Scientist: The target is an HTH arsR-type domain-containing protein: MNVTTNRSQAIESAIESLDGTFFKALCEPPRVAVLKRVMQLGRADVTAIAADLPQERSVVSRHLQVLLDAGIVRATKVGRQMFYEVDGPAIVKRLEDILHHTKSIALLCCPGGSR

The starting minibinder is: SSKPNRQLFKLIEIIEIWLKGVKTGEFDEKRLKKLIKEAEPSPKIAKNILLIHKRWKEIAEEFKKANQ

The predicted pose of the binder on its target:
């Protein structure tokens, strides 16, 4: 079947094929609120992160797991506690990987394309 | 060489703006909005790109505060 692709669908497809987990992790406002608390506290466990948020601890924990799976935060176990912090180097690496992948798609799909 | 090719190159430039912004804390929002307009994406895609950009700016600002 010929695709129903137009310019917007081609861009959407490229974005989705890159890393849906990474970009989707940043689209939900309650999850970004969790991320902001992590950054404000530096390194913190779920209890500390949730203390000043309207979300229940279990909801905050779920958002942290999504951020962890996306490589936006990293987790370190100290004793019995799990501490979270922003993983700046991983974010940079993920964006670099997405950039290289997008360039590769452009070269394969549209050879000879110059700006 | 067609219109999808131009859209992919605009996406590449948008990702480059994000990468530079995450590294340096400086985002060229005017250029990002111009790139989106020139790419002519659907309203859904345009909204998503702008939302992601806003989130990158918020993350970079909080990261700068944490490094003080």

Colleague: Every structure and effect on binding here is computed, so each is a plausible estimate rather than a measurement.

Scientist: Binder R55, in helix 3, rests against target L26 and V32. Does R55E improve binding?

Colleague: No, predicted binding is worse. The binder has no reliable placement, so I can only infer that glutamate suits this patch poorly. The start remains the template, our best design so far.

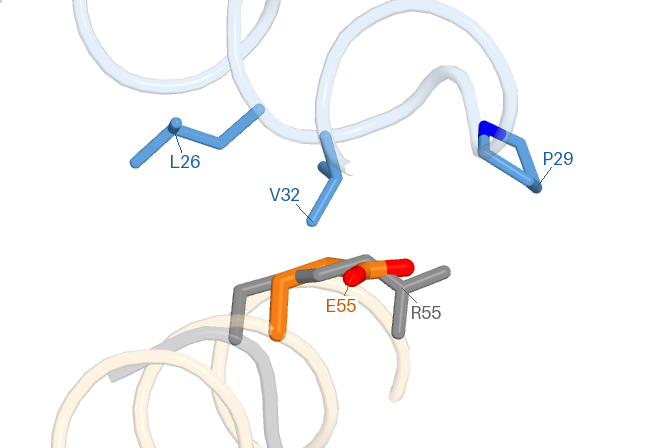
R55E, with the old side chain gray, the new one orange, and target L26, P29 and V32 blue. Dashes in these pictures mark polar contacts in a single prediction; the text follows the consensus of the predictions, so the two can differ.

Scientist: Binder N5, in helix 1, touches target C110. Is binding preserved, improved or reduced with N5E?

Colleague: Greatly improved, by prediction, and this candidate becomes the template. E5 still touches C110, while binder L11 loses target T102. Those contacts don't explain the gain, though the negative charge may matter.

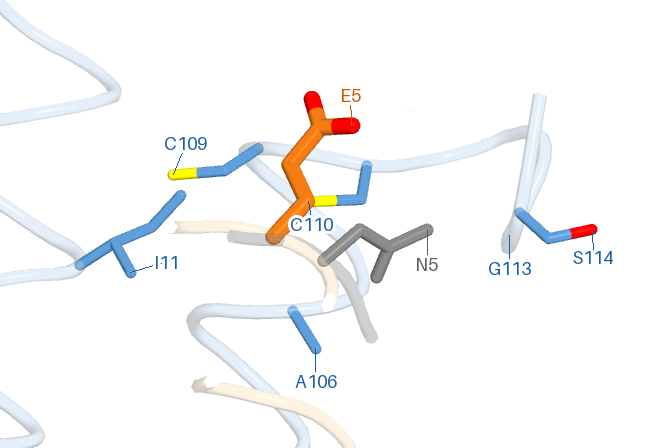
N5E beside target I11, C109 and C110.

Scientist: Binder L8, in helix 1, sits among target I11, I105 and A106. Is L8F a gain, a loss or neutral?

Colleague: A large predicted loss. F8 reaches target A14 and T102 but leaves I11, and binder Q7 loses target I15. The ring is probably too bulky here.

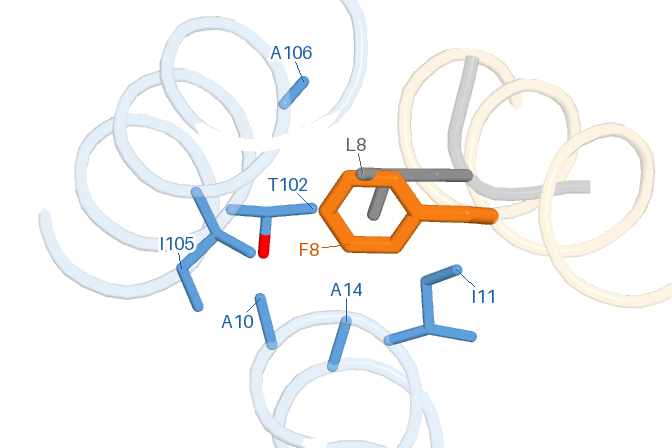
L8F among target I11, A14, T102, I105 and A106.

Scientist: Binder K44, in helix 3, forms a salt bridge with target D19. Is binding preserved with K44N?

Colleague: No, it is predicted to fall. N44 makes no lasting target contact, so losing the charge pair is the likely cost.

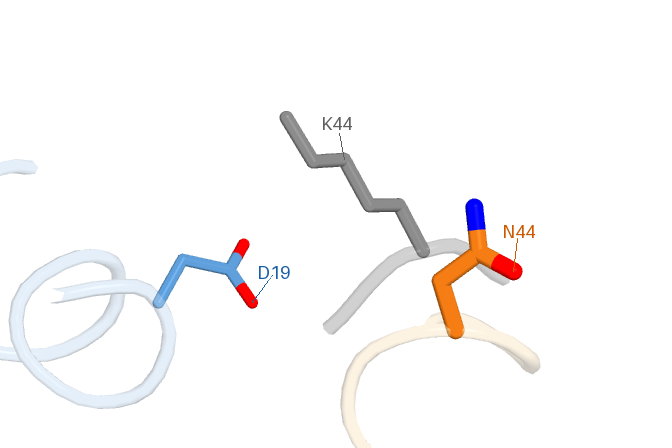
K44N near target D19.

Scientist: In this template, binder R55 touches target L26 and V32 and hydrogen-bonds to the L26 backbone. Does R55E help here?

Colleague: No, modelled binding is far worse, with no dependable bound arrangement. Glutamate cannot donate that hydrogen bond, which may contribute.

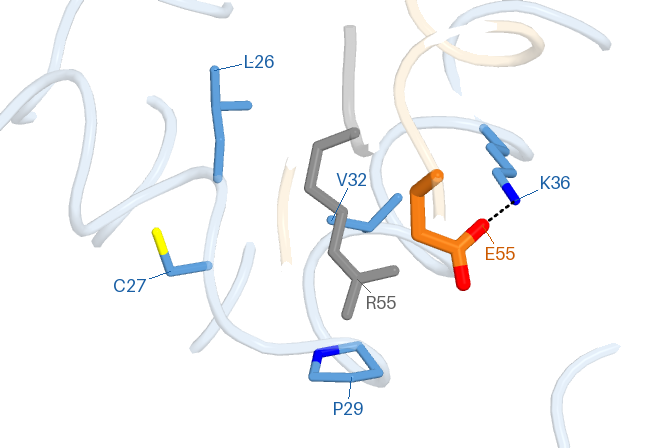
R55E near target L26, C27, V32 and K36.

Scientist: Binder K23, in helix 1, touches target V92 and pairs with E96. Binder F63, in helix 3, meets target M39. What do K23R and F63V together do to binding?

Colleague: They reduce it in the prediction. R23 keeps both contacts, while V63 only grazes M39. Lost aromatic packing could be responsible, but the replacements aren't separated.

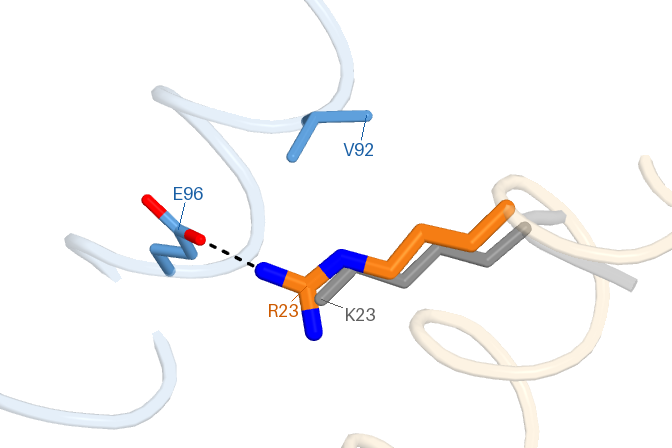
K23R beside target V92 and E96.

Scientist: Binder E5 lies against target C110. How would you label E5Y?

Colleague: A large computed loss. Y5 keeps C110, touches target I11 and hydrogen-bonds to target R7, so extra contacts are no guarantee. Glutamate beats both asparagine and tyrosine, suggesting a preference for negative charge.

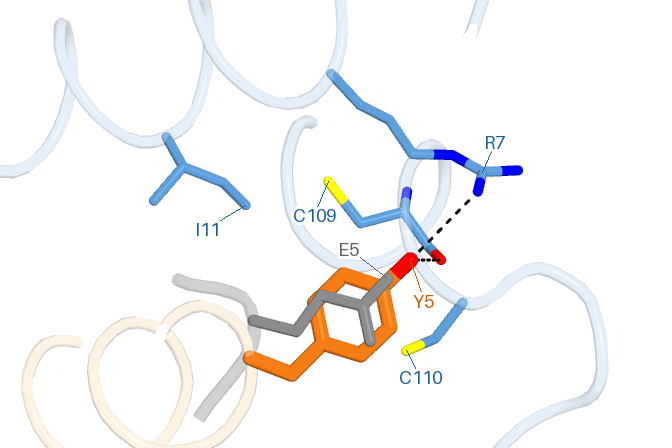
E5Y near target R7, I11 and C110.

Scientist: Binder E16, in helix 1, touches target L99 and forms a salt bridge with K103. Does binding hold up with E16Y?

Colleague: No, it is expected to drop sharply. The binder's placement becomes uncertain, plausibly because tyrosine cannot supply the charge pair.

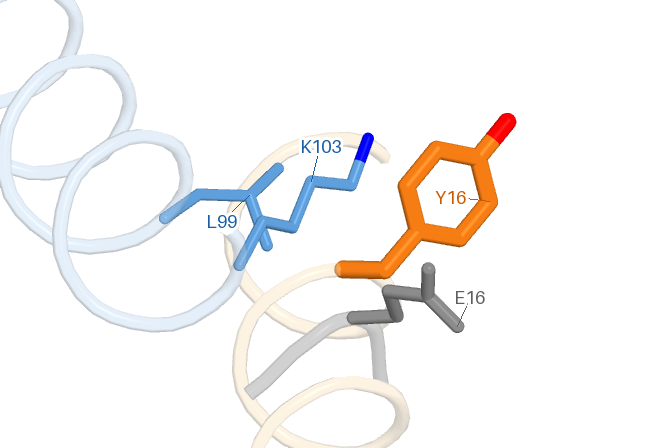
E16Y beside target L99 and K103.

Scientist: Binder I15, in helix 1, contacts target L99. Does I15L make it bind better?

Colleague: Yes, predicted binding rises greatly, making this the template. Binder L15 reaches target I98, L99 and T102, and binder L11 regains T102. Leucine branches farther from the backbone, which seems to fit this largely hydrophobic surface better.

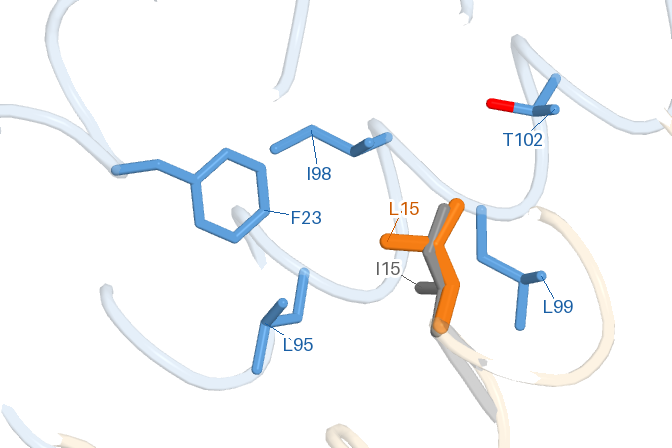
I15L among target I98, L99 and T102.

Scientist: Binder I12, in helix 1, leans on target T102 and K103. Does I12L preserve, improve or reduce binding?

Colleague: It greatly reduces predicted binding. L12 keeps the same partners, though binder L51 loses target C27. The contacts offer little explanation; perhaps isoleucine's shape matters.

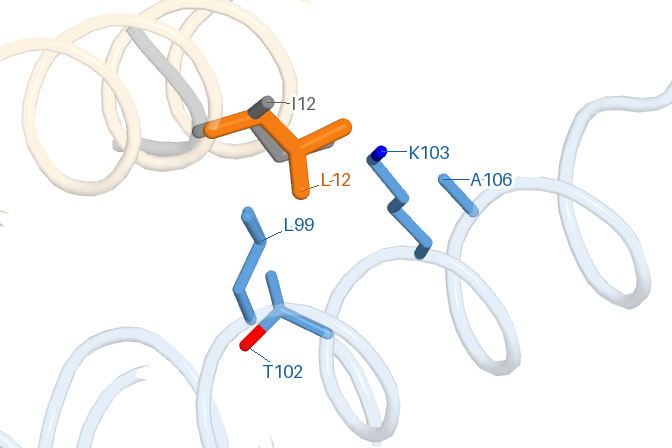
I12L beside target T102 and K103.

Scientist: Binder P41, in a loop, has no stable target contact, and binder N48, in helix 3, just brushes target D19. Is P41Y with N48R a gain, a loss or neutral?

Colleague: A predicted gain, and both enter the template. R48 forms a salt bridge with D19 and lies against target L18 and C27, while Y41 skims target I15. Binder L15 also picks up target F23. Arginine's reach and charge may help, but neither replacement appears alone.

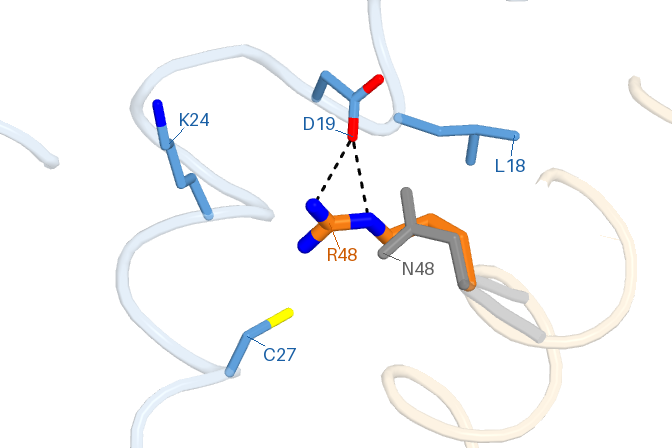
N48R among target L18, D19 and C27.

Scientist: In helix 3, binder I45 touches target I15, and binder I52 touches target L18 and F23. Is binding preserved with I45E plus I52V?

Colleague: No, computed binding weakens. E45 keeps its contact, V52 loses L18, and binder E58 loses its salt bridge with target K36. Either charge against a nonpolar residue or the smaller valine could be responsible.

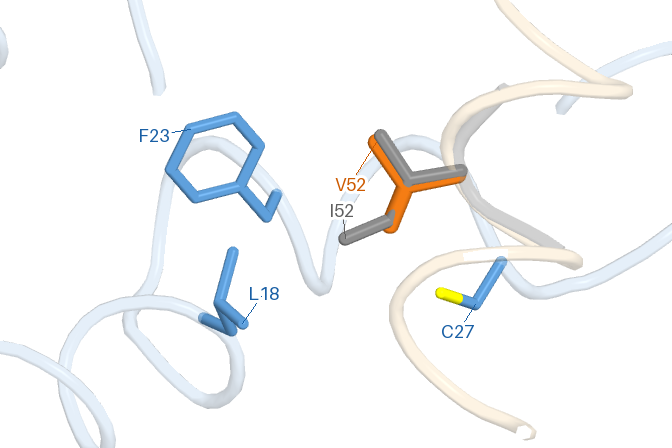
I52V near target L18, F23 and C27.

Scientist: Binder I12 meets target T102 and K103, while binder E58, in helix 3, pairs with target K36. Do I12W and E58Q strengthen binding?

Colleague: No, this candidate is predicted to bind worse. W12 spreads over target L99, K103, A106 and L107, and Q58 only brushes target V32. The K36 salt bridge disappears, as does binder E16's with K103. Both losses may matter, and neither replacement can be singled out.

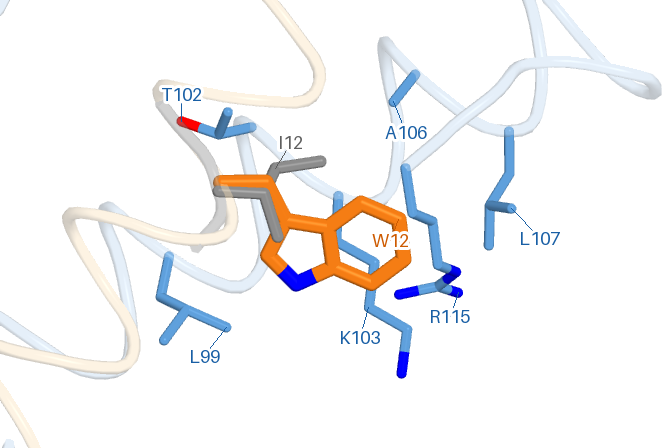
I12W among target L99, K103, A106 and L107.

Scientist: Binder P4, in helix 1, touches target I11. Is binding better, worse or unchanged after P4I?

Colleague: About unchanged in the prediction, so the template keeps proline. I4 adds target S8, apparently a contact of little value.

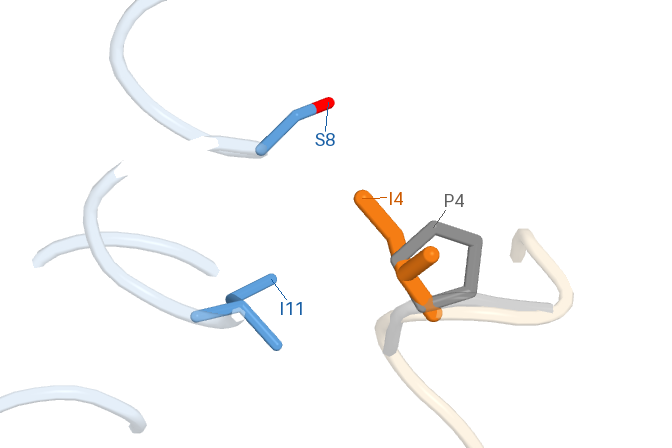
P4I beside target S8 and I11.

Scientist: Binder I52 sits against target L18 and F23. How would you classify I52A?

Colleague: As a large predicted loss. A52 has no persistent target contact, and binder L15 and L19 lose target F23 and L95, respectively. Alanine probably leaves a hydrophobic gap, consistent with the valine candidate.

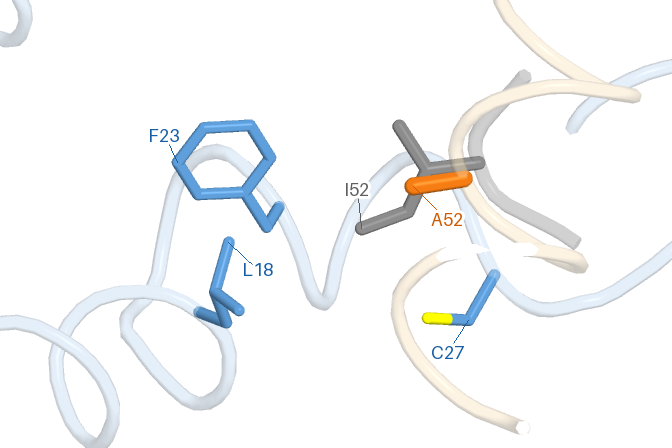
I52A near target L18, F23 and C27.

Scientist: Binder F9, in helix 1, covers target A106, C110, G113 and S114. Is binding preserved with F9K?

Colleague: Yes, essentially, as modelled, and the template stays. K9 only grazes C110, suggesting that the ring's contacts add little.

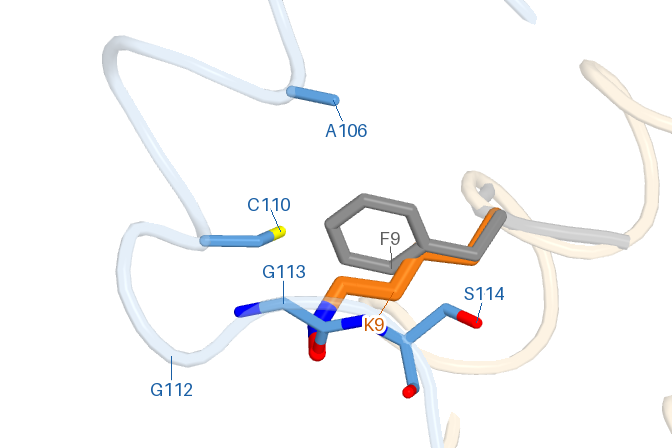
F9K near target A106, C110, G113 and S114.

Scientist: With binder F9 still on that patch, does F9R improve binding?

Colleague: No, predicted binding stays about the same, so F9 remains. R9 also scarcely reaches target C110, again suggesting a tolerant position.

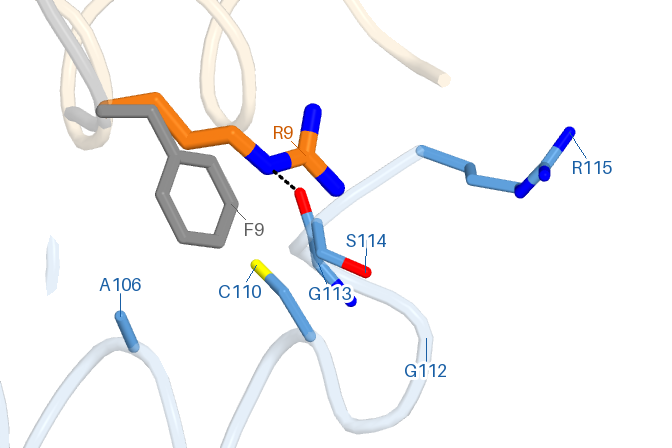
F9R near target A106, C110, G113 and S114.

Scientist: Which candidate ranks best overall?

Colleague: The one carrying N5E, I15L, P41Y and N48R, confidently placed and predicted to bind far better than the start: SSKPERQLFKLIEILEIWLKGVKTGEFDEKRLKKLIKEAEYSPKIAKRILLIHKRWKEIAEEFKKANQ

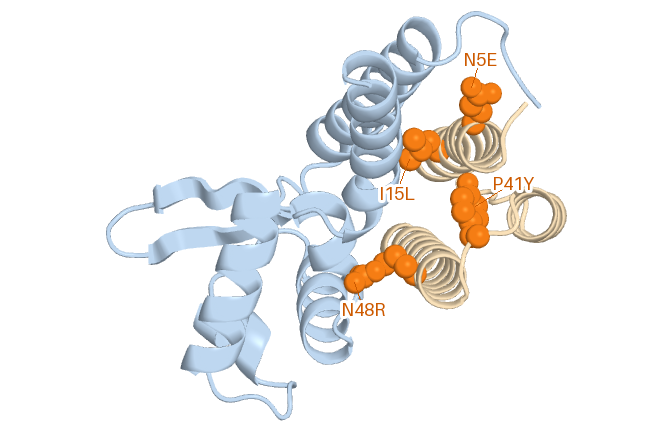
The final complex, with the target pale blue, the binder pale orange and side chains that differ from the start as orange spheres.

Scientist: What does this target want from a binder?

Colleague: The predictions favor closely fitted hydrophobic side chains on binder helices 1 and 3: leucine at 8 and 15, and isoleucine at 12 and 52. Around them, they favor glutamate at 5, glutamate at 16 for target K103, arginine at 55 for the target L26 backbone, and a positive partner for target D19, supplied in the best design by R48, which comes together with Y41.

Binder positions 4 and 9 appear tolerant. The predictions argue against aromatic rings at 5, 8 or 16, shrinking 52, reversing the charge at 55 and giving up salt bridges. Even leucine and isoleucine are not interchangeable here.